# Nanobody variants against a DNA ligase BRCT domain

The target was the BRCT domain of DNA ligase from Campylobacter hominis.

Target sequence: ISQNVFTKKTVVITGTLSISRDEMKEKLIKMGANVTNSVSKKTDFVLFGKDAGSKLEKAKMLGVKAISEDEFKEML

Starting nanobody (VHH): EVQLVESGGGLVQPGRSLTLSCAASGFTSSIIQRGWYRQAPGKQRELVAAIARTITGYADSVKGRFTISRDNAKNSIYLQMNSLRPEDTALYYCAASEGLFEYQYWGQGTQVTVSS

Computed backbone of the complex, before any changes:
Amino acid sequence: ISQNVFTKKTVVITGTLSISRDEMKEKLIKMGANVTNSVSKKTDFVLFGKDAGSKLEKAKMLGVKAISEDEFKEML
Amino acid sequence: EVQLVESGGGLVQPGRSLTLSCAASGFTSSIIQRGWYRQAPGKQRELVAAIARTITGYADSVKGRFTISRDNAKNSIYLQMNSLRPEDTALYYCAASEGLFEYQYWGQGTQVTVSS
């Protein structure tokens, strides 16, 4: 059962982060999120860093919420 | 100290709706996440809904029926419960946390009973 807003969320990471993608993935998995490589209608949000590319554009086209790395850090 | 007060519980028939409210007072500026938990007799407490900034989350059993919302001006969160079922019967707790992992502040709970 969910313990936070990220639990059971499907998340795609894109762009250059201040930490490695593996490290960010581990944080999200610890919160109960599912991290995937492709944006779809089932994606709950995209976590983006600098120079985010086609995945952020696809999120916009599908109406998938986007959260910057800075916004995510403010929640930790 | 943060204090949380729930209201809005009661006895309702299956298929009906209720709105729960939770007002927070005290020094709330450090609160990152707020949520609703419930506990039915003989069961463990479970998260029902949570909100942090613009992100909401729901237990699978309530998705599409329950909606969490927040009014920052009133330091309050709400739980709109539609299409209530007998299995929704529980003591509902408001909770708040300074991070995303563990809730530090809890209300006393408000009883929701769904029975014909």
């Amino acid at each position: 059962i969910s313990q936070n807003v990220f639990t059971k969320k499907t998340v795609v990471i894109t762009g250059t982060l201040s930490i490695s993608r593996d490290e960010m993935k581990e944080k999200l998995i610890k919160m109960g999120a599912n991290v995937t490589n492709s944006v779809s209608k089932k994606t709950d949000f995209v976590l983006f860093g600098k120079d985010a590319g086609s995945k952020l554009e696809k999120a916009k086209m599908l109406g998938v919420k986007a959260i910057s790395e800075d916004e995510f850090k403010e929640m930790l | 100290e943060v204090q949380l007060v729930e209201s809005g519980g009661g006895l309702v028939q299956p298929g009906r709706s209720l709105t729960l409210s939770c007002a927070a007072s005290g020094f709330t500026s450090s609160i990152i996440q707020r949520g609703w938990y419930r506990q039915a007799p003989g069961k463990q407490r479970e998260l029902v809904a949570a909100i942090a900034r613009t992100i909401t989350g729901y237990a699978d059993s309530v998705k599409g029926r329950f909606t969490i919302s927040r009014d920052n001006a009133k330091n309050s969160i709400y739980l709109q419960m539609n299409s209530l079922r007998p299995e929704d019967t529980a003591l509902y707790y408001c909770a708040a946390s300074e991070g995303l992992f563990e809730y530090q502040y809890w209300g006393q709970g408000t009883q929701v009973t769904v029975s014909s």

The site combined the target's N-terminal loop with nearby helices and strands. Its hydrophobic residues, including V5, F6, M31, I67 and M75, were bordered by charged ones such as K65, E71 and E74. The starting binder laid I55 of CDR2 and L100 and F101 of CDR3 against this surface, while its R53 paired with target E74.

Numbering is sequential along each chain and follows no antibody scheme. All structures and binding outcomes are computed predictions, with no experiment behind them.

## 1. Position 55

I to L at position 55 probably made binding looser than in the starting design, which remained the template, the best design so far. The isoleucine had rested against target V5, F6, I67 and M75, whereas the leucine variant could not be placed reliably. The two side chains are isomers, so branching may have mattered in this setting.

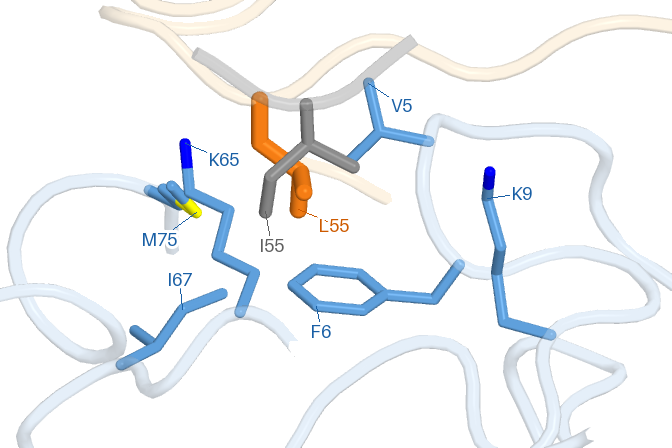
I to L at binder position 55, with the old side chain gray, the new one orange, and target residues including V5, F6, I67 and M75 blue. These views use one predicted model apiece and draw its polar contacts as dashes; the text counts only contacts that most of the models share.

## 2. Positions 56 and 101

With T to I at position 56 and F to Y at position 101, the predicted interaction was strengthened, and this variant became the template. Binder F101 had packed against target M31; the tyrosine also reached I1 and L76, and its backbone hydrogen-bonded to that of S2. Position 56 gave up a backbone hydrogen bond to target K9 and only grazed F45.

Elsewhere, binder Y37 bonded to the backbone of target Q3 and binder I55 reached target F45, while binder D60 lost its salt bridge to target K8. The contacts pointed toward the tyrosine, but neither mutation was tested alone.

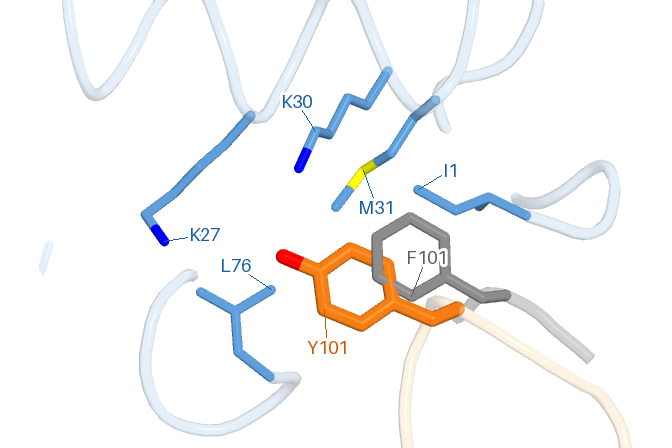
F to Y at binder position 101, beside target I1, M31 and L76.

## 3. Position 55

I to L at position 55, now on the new template, was computed to be unfavorable and was dropped. Leucine kept the contacts with target V5, F45, I67 and M75 and added F6. However, binder T54 lost its hydrogen bond to target K65, and CDR3 lost packing against target I1 and S2. Accommodating leucine apparently had a cost elsewhere.

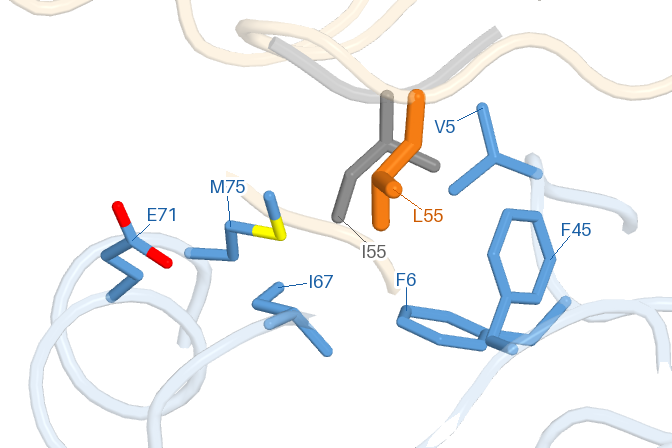
I to L at binder position 55, among target V5, F6, F45, I67 and M75.

## 4. Positions 50 and 99

A to R at position 50 with G to N at position 99 gave a variant predicted to bind far more loosely than the template. Binder A50 had only brushed target V5, as binder G99 had target M75. No dependable complex emerged. One or both positions may have lacked room for a larger, polar residue.

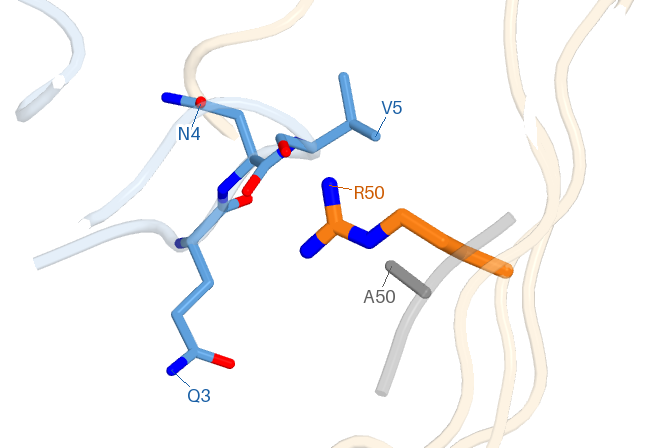
A to R at binder position 50, near target Q3, N4 and V5.

## 5. Positions 53 and 54

In the variant with R to G at position 53 and T to N at position 54, the modelled interaction was greatly weakened. The arginine had formed a salt bridge with target E74 and leaned on M75, and the threonine had hydrogen-bonded to target K65. Without a credible docked structure, this pair alone could not show which change was responsible.

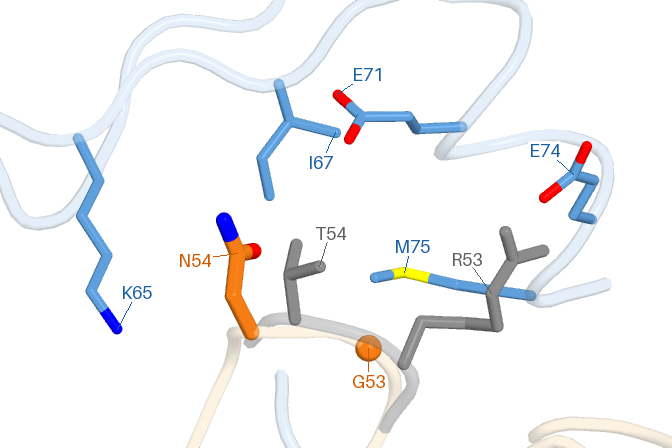
R to G at binder position 53 and T to N at position 54, with target K65, E74 and M75.

## 6. Position 53

R to G at position 53 alone was predicted to be strongly unfavorable. The binding mode was again uncertain, so losing the arginine was enough to account for the previous result. Glycine offers neither a charge for target E74 nor an aliphatic stem for M75, and it may also have made the loop more flexible.

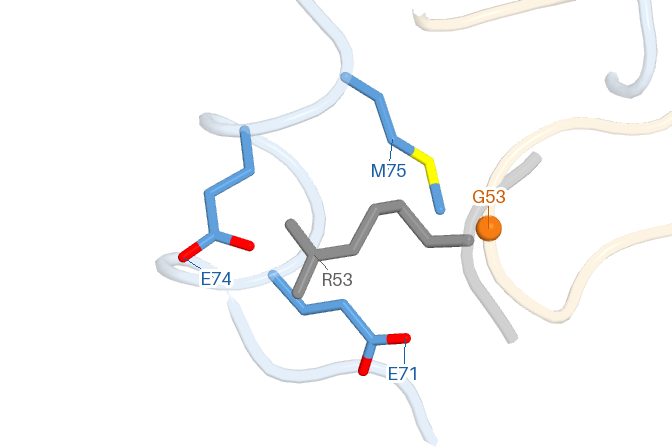
R to G at binder position 53, facing target E71, E74 and M75.

## 7. Positions 55 and 59

I to L at position 55 with A to K at position 59 was expected to bind much more loosely than the template. Binder A59 had sat at the edge of contact with target K9, so a lysine there may have added charge repulsion to the leucine's cost. There was no trustworthy pose to confirm this.

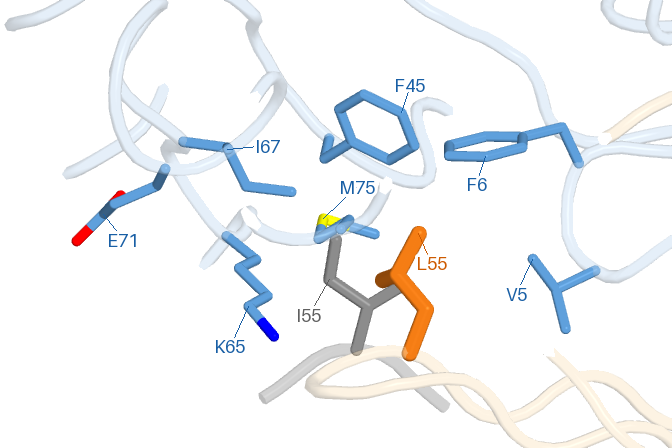
I to L at binder position 55, with target V5, F45, I67 and M75 nearby.

## 8. Positions 55 and 56

With I to L at position 55 and I to T at position 56, the computed interaction was weakened severely, and the binder found no convincing placement. Restoring the starting threonine gave a larger drop than leucine alone had. This suggested that binder I56 contributed more, at least beside leucine, than its faint contact with target F45 implied.

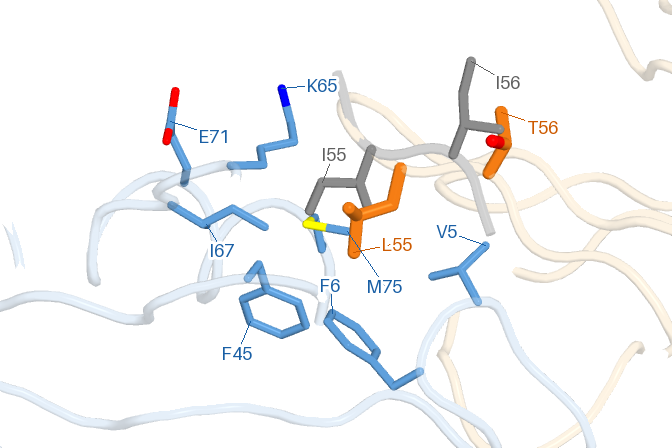
I to L at binder position 55 and I to T at position 56, near target V5, F45 and I67.

## 9. Positions 54 and 55

T to N at position 54 with I to L at position 55 was favorable in the prediction, and both mutations entered the template. Where the threonine had hydrogen-bonded to target K65, the asparagine bonded to the backbone of A66. The leucine settled against target F6, F45 and I67, giving up the isoleucine's contacts with V5 and M75. Binder R53 regained packing on target E71, and binder L100 reached target F72.

Every earlier variant with this leucine had fared worse, so the asparagine plausibly held the loop in a position that suited it. Asparagine was never tried alone, leaving open whether the leucine added anything.

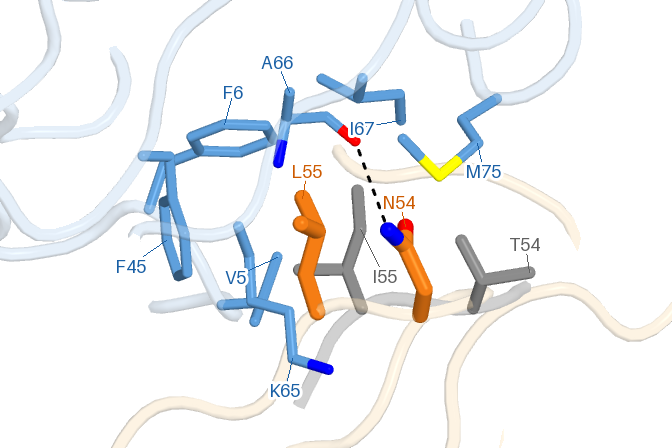
T to N at binder position 54 and I to L at position 55, with target F6, F45, K65, A66 and I67.

## 10. Position 101

Y to S at position 101 left predicted binding looser than the template's. Serine kept the main-chain hydrogen bond with target S2 but lost the packing against I1, M31 and L76. The backbone bond evidently could not substitute for a ring covering those hydrophobic side chains.

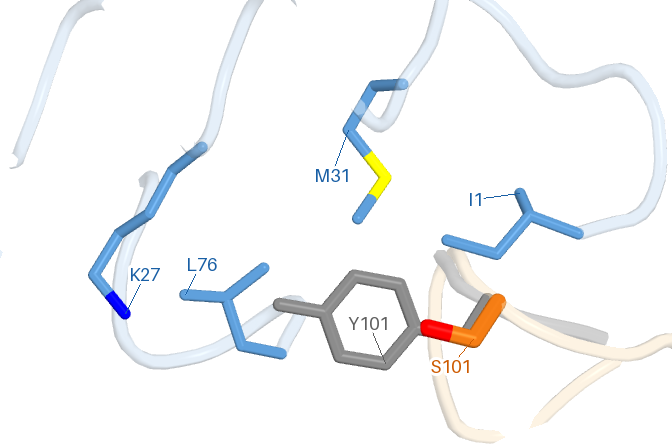
Y to S at binder position 101, beside target I1, M31 and L76.

## 11. Position 103

In the variant with Y to W at position 103, the modelled interaction was strengthened, making it the new template. The tyrosine had packed against target S2, whereas the tryptophan hydrogen-bonded to the backbone of target Q3, and binder Y37 lost its own bond to that backbone. The indole NH may have been the better-placed donor.

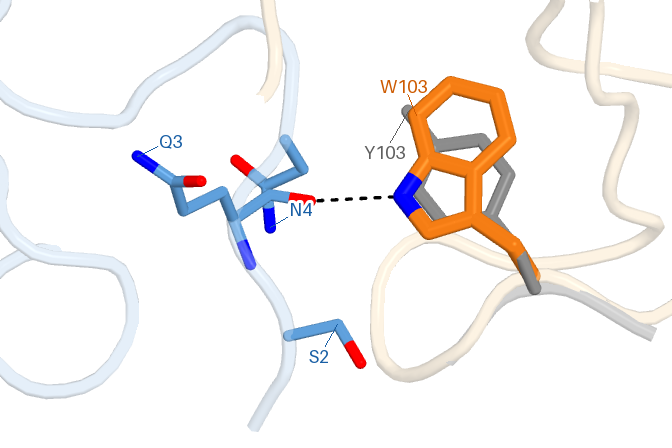
Y to W at binder position 103, alongside target S2, Q3 and N4.

## 12. Positions 50 and 103

A to V at position 50 with W to S at position 103 was computed to be unfavorable. Valine touched target V5, as alanine did in this template, but serine made no lasting contact. Binder Y37 recovered its bond to target Q3, while CDR2 lost its salt bridge to target E71 and its hydrogen bond to A66. Either losing the indole or crowding CDR2 with valine could have been responsible.

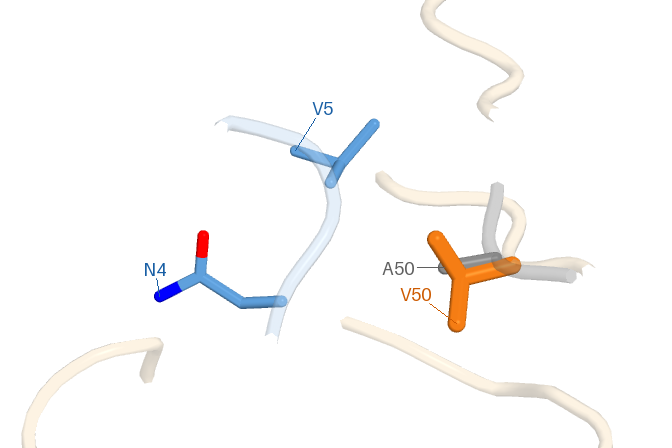
A to V at binder position 50, next to target N4 and V5.

## 13. Positions 53 and 100

R to Y at position 53 with L to F at position 100 was predicted to bind far more loosely than the template. The arginine had by now formed salt bridges with target E71 and E74, and the leucine had nestled among target N4, F6, M31, F72 and M75. Tyrosine removed the charge, and phenylalanine may have overfilled the pocket, but no reliable structure separated the effects.

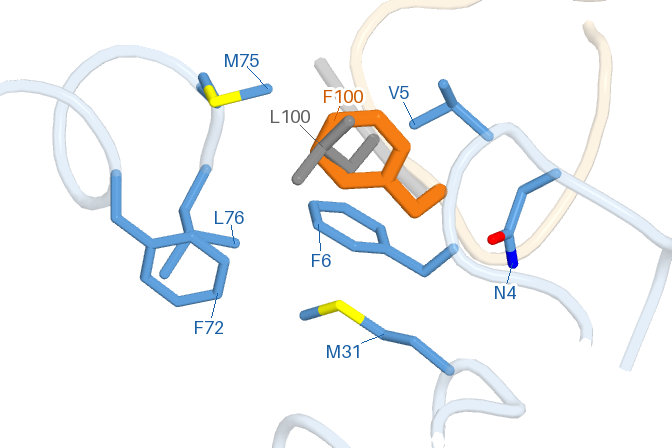
L to F at binder position 100, among target F6, M31, F72 and M75.

## 14. Positions 32 and 101

With I to A at position 32 and Y to F at position 101, the predicted interaction was roughly preserved, and the template stayed unchanged. Phenylalanine reproduced the tyrosine's contacts, suggesting that the hydroxyl was dispensable here. Alanine still touched target M75, although neighbouring binder Q33 let go of target N4 and V5.

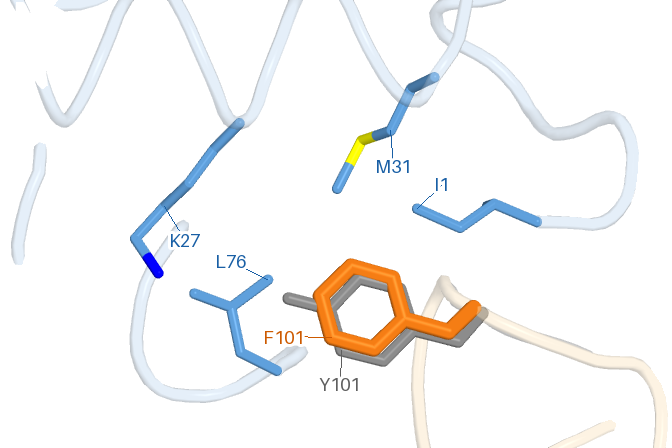
Y to F at binder position 101, with target I1, M31 and L76.

## 15. Positions 54 and 99

N to D at position 54 with G to L at position 99 was modelled as strongly unfavorable. Aspartate lost the bond to the backbone of target A66 and only skimmed K65, perhaps because it lacks asparagine's side-chain donor. Leucine made no more of target M75 than glycine had, and binder R53 lost its salt bridge to target E71. Either mutation could have driven the decline.

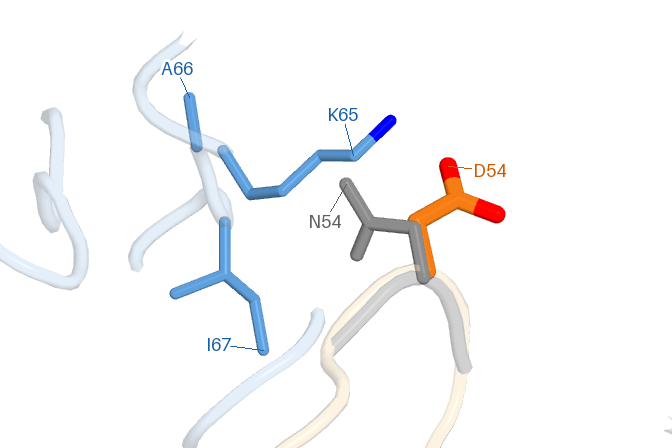
N to D at binder position 54, near target K65, A66 and I67.

## 16. Positions 56 and 100

I to Y at position 56 with L to D at position 100 was expected to bind far more loosely than the template. No well-defined complex was obtained. Placing a carboxylate among target F6, M31, F72 and M75 seemed the likelier cause, since burying charge is costly. A bulky tyrosine, where isoleucine had only grazed target V5 and F45, may also have contributed.

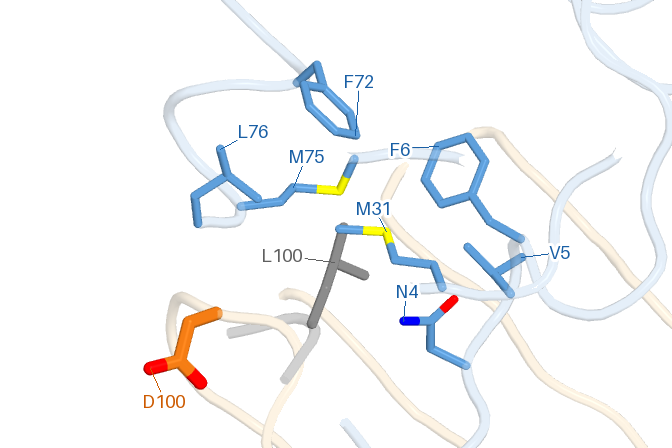
L to D at binder position 100, laid onto the template's pose among target F6, M31, F72 and M75.

## What this target wants from a binder

The best design was variant 11, with a confident modelled interface and far better predicted binding than the start. It carried T to N at position 54, I to L at 55, T to I at 56, F to Y at 101 and Y to W at 103.

Final sequence: EVQLVESGGGLVQPGRSLTLSCAASGFTSSIIQRGWYRQAPGKQRELVAAIARNLIGYADSVKGRFTISRDNAKNSIYLQMNSLRPEDTALYYCAASEGLYEWQYWGQGTQVTVSS

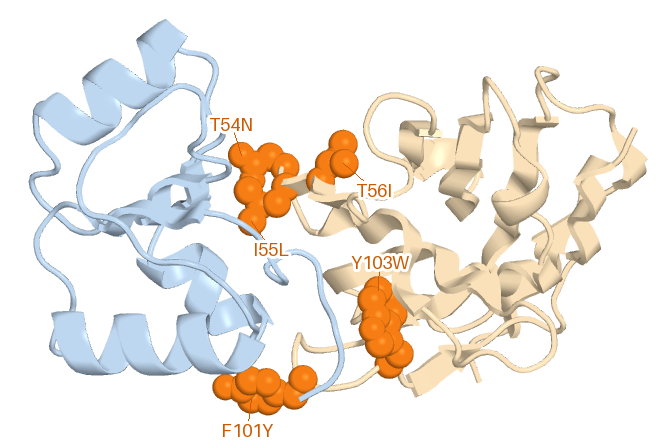
The final complex, with the target pale blue, the binder pale orange, and side chains that differ from the start as orange spheres.

The predictions favored hydrophobic packing from both CDR2 and CDR3. In CDR3, that meant leucine at position 100 against target F6, M31, F72 and M75, and an aromatic ring at 101 over target I1, M31 and L76. In CDR2, it meant an aliphatic residue at 55 against target F45 and I67, with leucine favored only alongside binder N54, and isoleucine retained at 56.

Around this core, they favored polar anchors: arginine at 53 for target E71 and E74, asparagine at 54 for the backbone of target A66, and tryptophan at 103 for that of target Q3.

They argued most directly against removing the binder's arginine at 53 or its ring at 101. On the less certain evidence of paired mutations, they also disfavored aspartate at 54, lysine at 59, charge or extra bulk at 100, and larger residues at 50 and 99.